# Minibinder design against a Lonsdalea DUF3850 domain-containing protein

Target sequence: MTVRIHQMKMSSACFNAVELGKQRAVPVDGELGCEVGDVLSLREWSIGSNFSGRECAAVITHILIVSDILPMSGNKIPDYWVMLSIRPLTKTQLVEYVLNGGGE

Starting binder: SDEELLEALENADSDSEILLEIVKIAERIAEKSKGKESREEVYQRVLRKLIRVYLRNSDGGNPKEIAKAVAAAARAELAKVQ

Here is the predicted structure of the unmutated complex.
């Protein structure tokens, strides 16, 4: 019944592309345990300035296992990264999403 | 612990952090509730109350100030379920 929120930092260029709706996917470590319907808190960050204070929330709409699209290869280090498809939420939409328990 | 949850909320620095901690505290209060309300009823009542505080304080305020106001309300709600 509760919504899950995962926090991430990203560069200004990536942040701007997500906020504008141009970047609709985010690659992450599969060990983070993200699930469809969870929310990402994407925070703008740089080495020089640390967190800017800007944040974009997005809901995860689909999860692609990166190795599902790679050809078979010999003995390789397993690739446990995933690509999260995301849809940005406004602040109002985020509040509504939390109140409704996510995608129920 | 309750104090750890309140401290996390009080130190929150973004809207998503504040909302995340509100959810956790509402869940905690629902777990501790001893009344006739179901866990879900308590959760929803507390969640809506704390989000109302969040929304009332979000007009022109920065997240750190909002977080402190919400944390004060959350502390009051936790005290009710001793």
């Amino acid at each position: 019944m509760t919504v899950r929120i995962h926090q991430m930092k990203m560069s200004s260029a990536c942040f701007n592309a997500v906020e504008l709706g141009k970047q609709r996917a985010v690659p992450v470590d599969g060990e983070l345990g993200c699930e469809v319907g969870d929310v990402l808190s994407l925070r703008e960050w740089s080495i020089g300035s640390n967190f800017s204070g800007r944040e974009c929330a997005a809901v995860i709409t689909h999860i692609l296992i990166v190795s599902d699209i790679l050809p078979m290869s010999g003995n390789k280090i397993p690739d446990y990264w995933v690509m999260l498809s995301i849809r940005p939420l406004t602040k109002t939409q985020l509040v509504e999403y939390v109140l409704n328990g996510g995608g129920e | 612990s309750d104090e750890e949850l309140l401290e996390a909320l009080e130190n929150a620095d973004s809207d998503s952090e504040i909302l995340l901690e509100i959810v956790k505290i509402a869940e905690r209060i629902a777990e501790k509730s001893k009344g006739k309300e179901s866990r879900e009823e308590v959760y929803q009542r507390v969640l809506r109350k704390l989000i109302r505080v969040y929304l009332r304080n979000s007009d022109g305020g920065n997240p750190k100030e909002i977080a402190k106001a919400v944390a004060a309300a959350a502390r009051a709600e936790l005290a009710k379920v001793q």

All structures and outcomes here come from computational prediction, not from measurement.

## Mutant 1

Q: What does Asp13Glu, in a loop of the starting binder, do?

A: Computed binding stays about the same. Both acids form a salt bridge with target Arg43, so the extra methylene seems to add little. The starting design remains the running best.

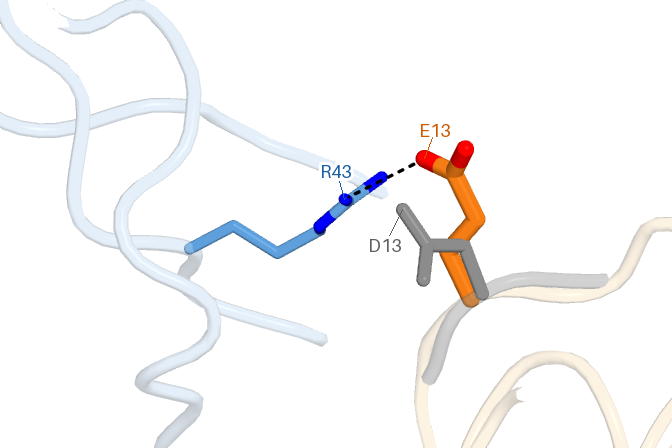
Asp13Glu beside target Arg43, with the old side chain gray, the new one orange and target residues blue. In every panel, a dashed line is a polar contact in that particular model; a bond that most other predictions lack is treated as absent in the text.

## Mutant 2

Q: How do Leu19Tyr and Glu27His in helix 2 fare together with Arg48Pro in helix 3?

A: The mutant is predicted to bind far more weakly, with no reliable placement on the target. Previously, Leu19 rested against target Leu94, Glu27 hydrogen-bonded to target Thr2, and Arg48 grazed target Leu99. Proline may disrupt helix 3, but no replacement can be blamed individually.

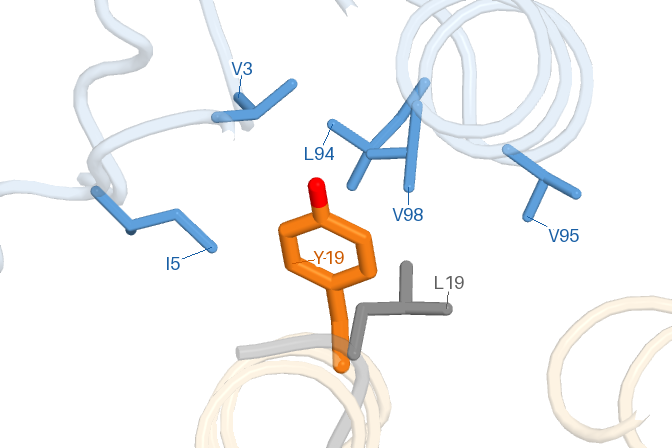
Leu19Tyr with target Val3, Ile5, Leu94, Val95 and Val98.

## Mutant 3

Q: What happens with Arg48Phe alone?

A: The modelled interaction gets weaker. Like arginine, the phenylalanine only brushes target Leu99, so the ring gains no real packing. The contacts do not explain the decline.

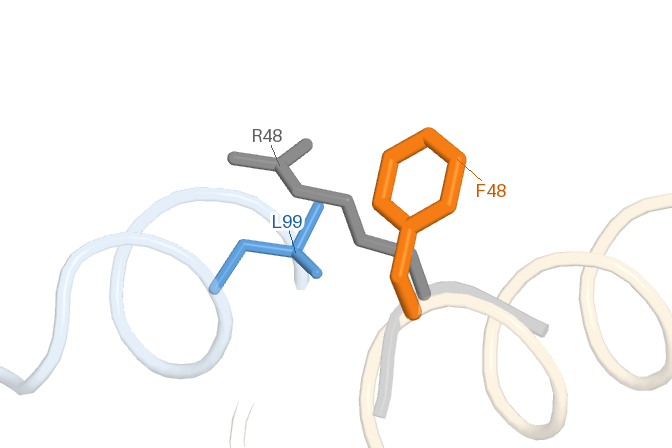
Arg48Phe near target Leu99.

## Mutant 4

Q: What follows from combining Asp13Trp, Asp15Trp and Tyr43His?

A: Computed binding goes down sharply, and the binder's position becomes uncertain. The two aspartates had formed salt bridges with target Arg43 and Lys91 respectively, while binder Tyr43 lay against target Thr2. Trading both charge pairs for bulky rings is a plausible cause, though the histidine may contribute.

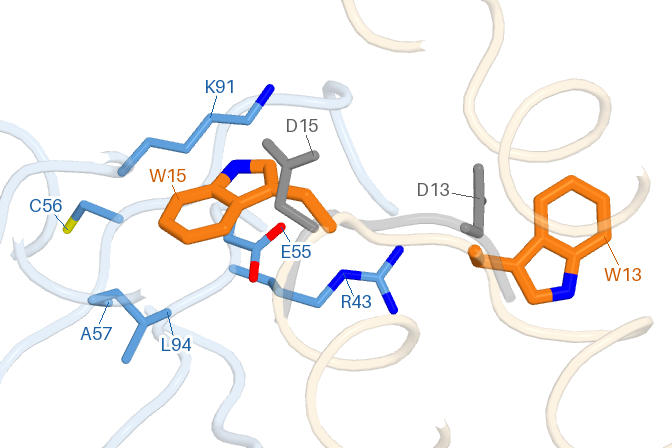
Asp13Trp and Asp15Trp with target residues including Arg43, Glu55 and Lys91.

## Mutant 5

Q: What comes of Ser16Ile in helix 2, with Ile51Val and Arg52Ala in helix 3?

A: The modelled interface improves. Ser16 had hydrogen-bonded to target Glu55. Ile16 keeps the backbone hydrogen bond and nestles among target Ser41, Glu55, Cys56, Ala57 and Leu94. Val51 still touches target Leu99, and position 52 has no lasting contact before or after. Binder Ser14 also gains a hydrogen bond to target Glu55, and binder Leu47 reaches target Val98.

Filling a partly nonpolar patch with isoleucine is a likely explanation, although it is not tested alone. All three replacements enter the running best.

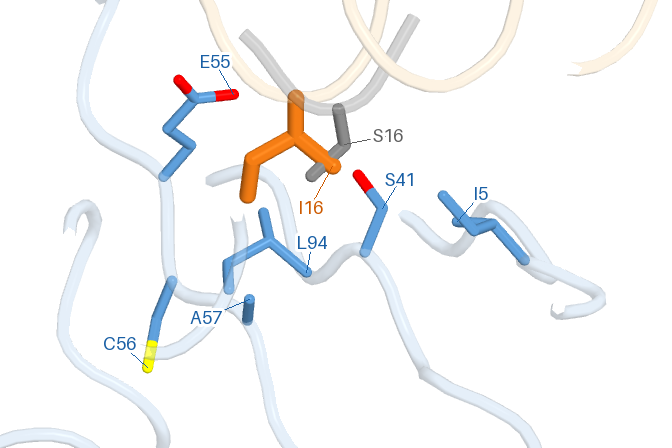
Ser16Ile among target Ile5, Ser41, Glu55, Cys56, Ala57 and Leu94.

## Mutant 6

Q: How does the running best respond to Leu47Asn in helix 3?

A: The modelled interaction gets much weaker, and no dependable pose emerges. Leu47 had sat against target Val98 and Leu99. A polar amide is probably a poor partner for these hydrophobic side chains.

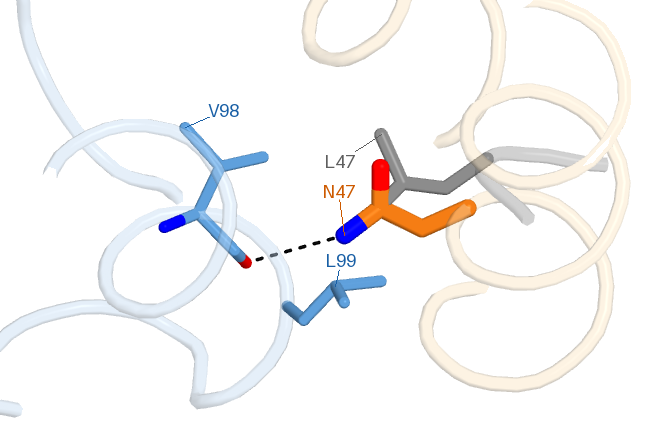
Leu47Asn beside target Val98 and Leu99.

## Mutant 7

Q: What is the effect of Asp15Glu, at the start of helix 2?

A: This mutant is predicted to bind much more tightly and becomes the running best. Glu15 retains the salt bridge to target Lys91 and the backbone hydrogen bond to target Glu55, whose like charge is still close. It gives up packing against Lys91, while binder Ser14 settles against target Arg43. The longer acid may allow a better local fit, but these small changes do not fully explain so large a gain.

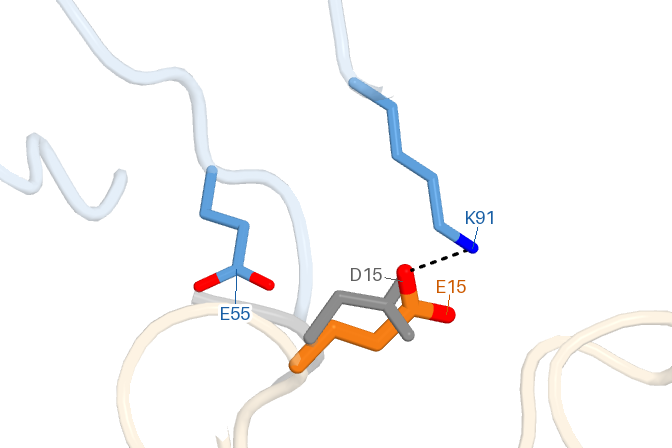
Asp15Glu with target Glu55 and Lys91.

## Mutant 8

Q: How do Glu17His, Leu19Phe and Ser58Gln perform as a set?

A: They come out behind in the prediction. His17 leans on target Gln7, whereas Glu17 had only skimmed Gln7 and Arg43. Phe19 extends the leucine's contact with target Leu94 to Val95 and Val98, and position 58 makes no steady contact either way. However, binder Ser14 loses its packing with target Arg43, as does binder Leu55 with target Val95. Added contacts may come at their neighbours' expense, though the cause is not isolated.

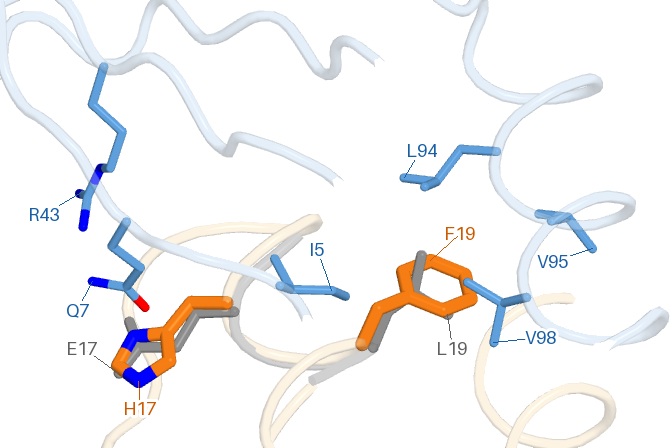
Leu19Phe and Glu17His with target residues including Gln7, Arg43, Leu94 and Val98.

## Mutant 9

Q: Where do Ala8Arg, Ser14Gly and Glu31Arg leave the design?

A: The modelled interface deteriorates. Positions 8 and 31 have no steady target contact in either version. Gly14 loses the serine's hydrogen bond to target Glu55 and its packing against target Arg43. Binder Glu15 and Leu19 gain packing with target Lys91 and Val95 respectively, apparently too little to compensate. Losing the serine is the likeliest cause, but the arginines cannot be excluded.

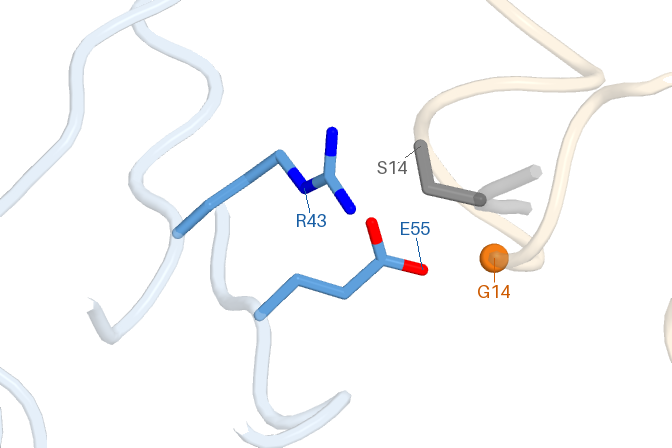
Ser14Gly near target Arg43 and Glu55.

## Mutant 10

Q: What does Val23Ile in helix 2 change?

A: Computed binding goes up. Valine touched target Thr2, whereas isoleucine meets target Ile5 and Val98, bridging a strand and a helix. The extra carbon probably helps it reach this hydrophobic pair. Binder Arg48 also gains a hydrogen bond to the backbone of target Leu99. Ile23 joins the running best.

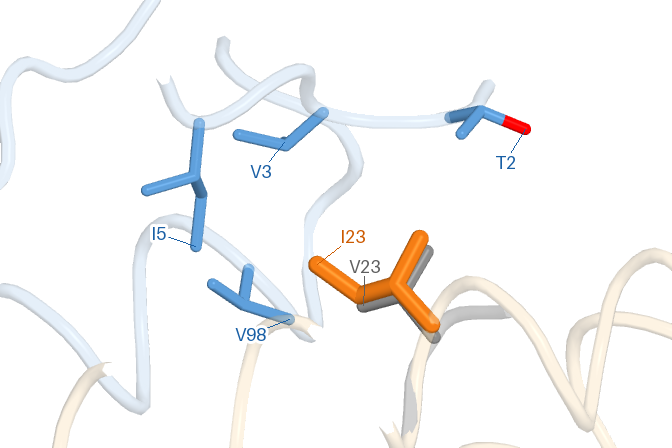
Val23Ile with target Thr2, Val3, Ile5 and Val98.

## Mutant 11

Q: What results from the charge reversal Glu27Arg?

A: The modelled interaction is essentially unchanged. Arginine also hydrogen-bonds to target Thr2, though without the glutamate's packing. A threonine hydroxyl can donate or accept, which may explain why either charge serves. Glu27 stays.

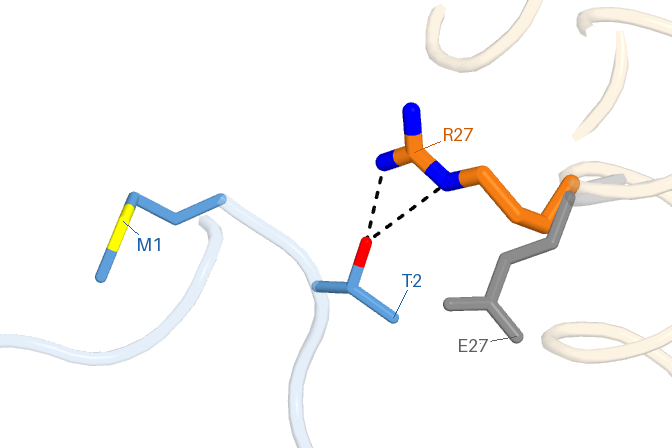
Glu27Arg beside target Met1 and Thr2.

## Mutant 12

Q: How does Leu47Arg compare with the running best?

A: It comes out far behind in the prediction. Instead of packing against target Val98 and Leu99, the arginine hydrogen-bonds to their backbone and touches target Gly101. The binder shifts: Leu19 and Leu20 find new hydrophobic contacts, but Glu17 loses a salt bridge to target Arg43, Leu20 leaves target Gln7, and Ile23 leaves target Ile5. Together with the asparagine result, this suggests that position 47 needs a nonpolar side chain.

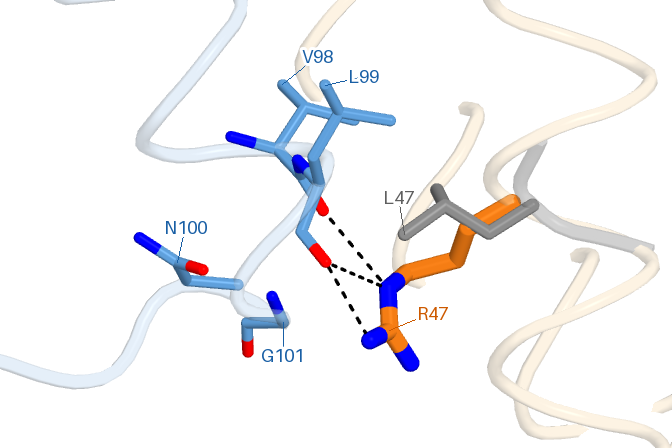
Leu47Arg with target Val98, Leu99, Asn100 and Gly101, the old binder laid onto the new pose.

## Mutant 13

Q: What happens when Ser14Lys, Leu19Gly and Glu40Leu are made together?

A: Computed binding drops steeply, leaving no trustworthy pose. Ser14 had engaged target Arg43 and Glu55, Leu19 had covered target Leu94, and Glu40 had hydrogen-bonded to the backbone of target Met1. Lysine might repel Arg43, glycine removes packing and may loosen helix 2, and a leucine side chain cannot hydrogen-bond. Their shares cannot be separated.

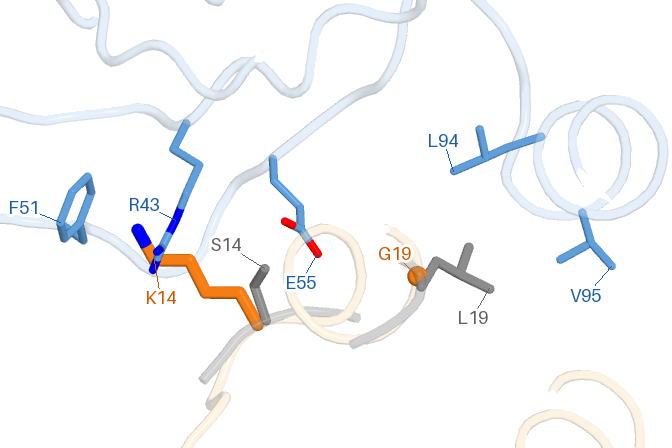
Ser14Lys and Leu19Gly with target residues including Arg43, Glu55 and Leu94, the mutant laid onto the earlier design's pose.

## Mutant 14

Q: What does Arg48Asn do in helix 3?

A: The prediction is about level with the running best. Arg48 both touches target Leu99 and hydrogen-bonds to its backbone, while asparagine makes only glancing contact. Those interactions appear dispensable, although the earlier phenylalanine shows that not every residue suits this position. Arg48 is retained.

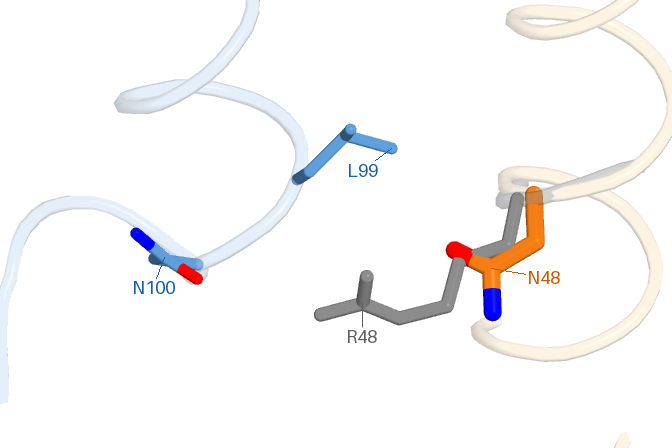
Arg48Asn near target Leu99 and Asn100.

## Mutant 15

Q: How does Ile23Met fare?

A: Computed binding hardly moves. Methionine keeps the contacts with target Ile5 and Val98 and adds Thr2 and Val3, while binder Tyr43 reaches target Met1. Meanwhile, binder Glu17 loses its salt bridge to target Arg43, Leu20 its contact with target Gln7, and Glu27 its hydrogen bond to target Thr2. Gains and losses may cancel, and Ile23 stays.

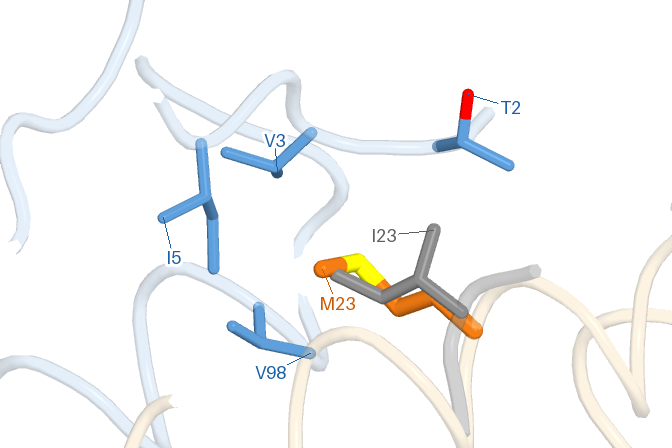
Ile23Met with target Thr2, Val3, Ile5 and Val98.

## Mutant 16

Q: What follows from Leu5Ala and Ala8Lys in helix 1, plus Ala67Gly in helix 4?

A: The modelled interface is neither better nor worse to any clear degree. None of these positions steadily touches the target before or after, which probably explains the result, and binder Ile23 merely adds a contact with target Val3. The replacements are not carried forward.

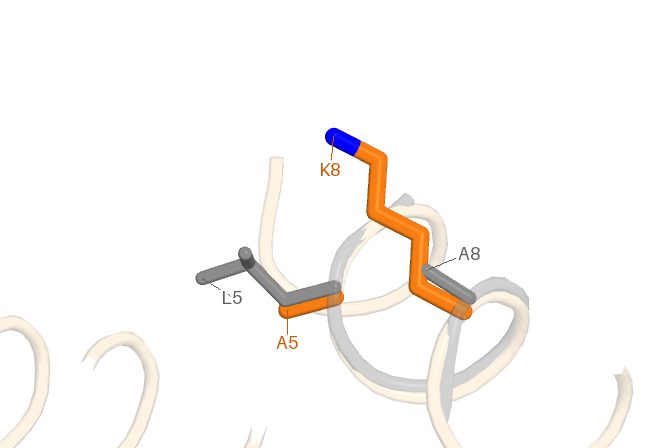
Leu5Ala and Ala8Lys, with no target residue close enough to be drawn.

## Mutant 17

Q: What is the effect of Leu20Arg in helix 2?

A: The mutant is predicted to bind about as tightly as the running best. Leucine lies against target Ile5 and Gln7. Arginine loses Gln7 but keeps the Ile5 packing, probably through its aliphatic stem, and adds a hydrogen bond to that residue's backbone. The exchange seems even, and Leu20 remains.

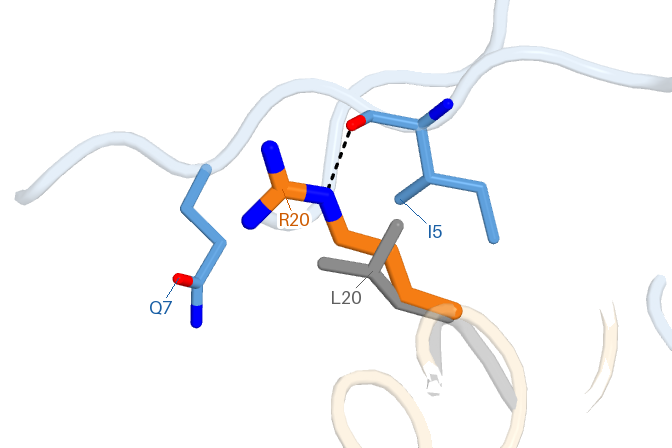
Leu20Arg beside target Ile5 and Gln7.

## Mutant 18

Q: What comes of removing a charge with Asp13Asn?

A: The modelled interaction holds roughly steady. A hydrogen bond to target Arg43 takes the place of the salt bridge. Since aspartate, glutamate and asparagine perform alike, a polar partner for the arginine seems sufficient here. Asp13 is kept.

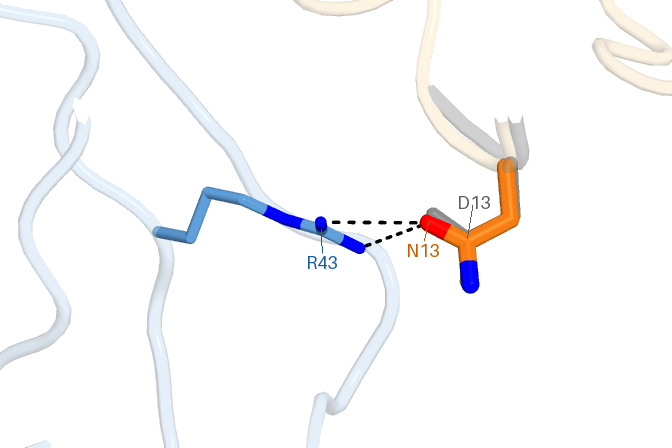
Asp13Asn beside target Arg43.

## Mutant 19

Q: How does Gln44Leu in helix 3 turn out?

A: Computed binding shows no clear change. The glutamine's hydrogen bond to the backbone of target Leu99 gives way to a faint touch, and binder Arg48 also loses its hold on Leu99. These polar contacts apparently contribute little. The running best is unchanged.

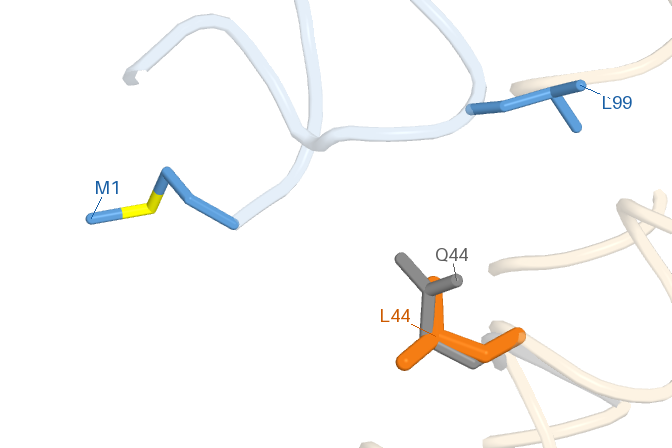
Gln44Leu with target Met1 and Leu99.

## What the target wants from a binder

The best design overall is mutant 10, which carries Asp15Glu, Ser16Ile, Val23Ile, Ile51Val and Arg52Ala. It is predicted to bind far more tightly than the starting binder, with a confidently modelled interface.

Final sequence: SDEELLEALENADSEIEILLEIIKIAERIAEKSKGKESREEVYQRVLRKLVAVYLRNSDGGNPKEIAKAVAAAARAELAKVQ

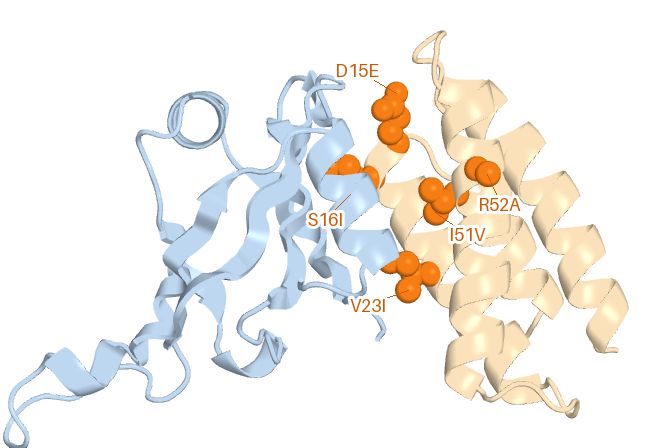
The final complex, with the target pale blue, the binder pale orange and side chains that differ from the start as orange spheres.

The predictions favor a hydrophobic centre built from binder helices 2 and 3. Leu47 against target Val98 and Leu99 is the clearest requirement, and isoleucine or methionine at position 23 links target Ile5 to Val98. Ile16 fills the patch around target Cys56, Ala57 and Leu94, and binder Leu19, Val51 and Leu55 cover target Leu94, Leu99 and Val95 respectively, though none is tested individually.

Alongside that centre, the predictions favor glutamate over aspartate at binder position 15, paired with target Lys91. They also favor polar partners for target Arg43 and Glu55: an acid or asparagine at position 13 and, less certainly, Ser14 and Glu17. Binder positions 20 and 27 accept arginine, 44 accepts leucine and 48 accepts asparagine, all without predicted gain.

The replacements to avoid are polar or charged residues at binder position 47 and phenylalanine at 48. Tryptophans at 13 and 15, aromatics or glycine at 19, and proline at 48 are suspect too, but appear only in combination with other changes.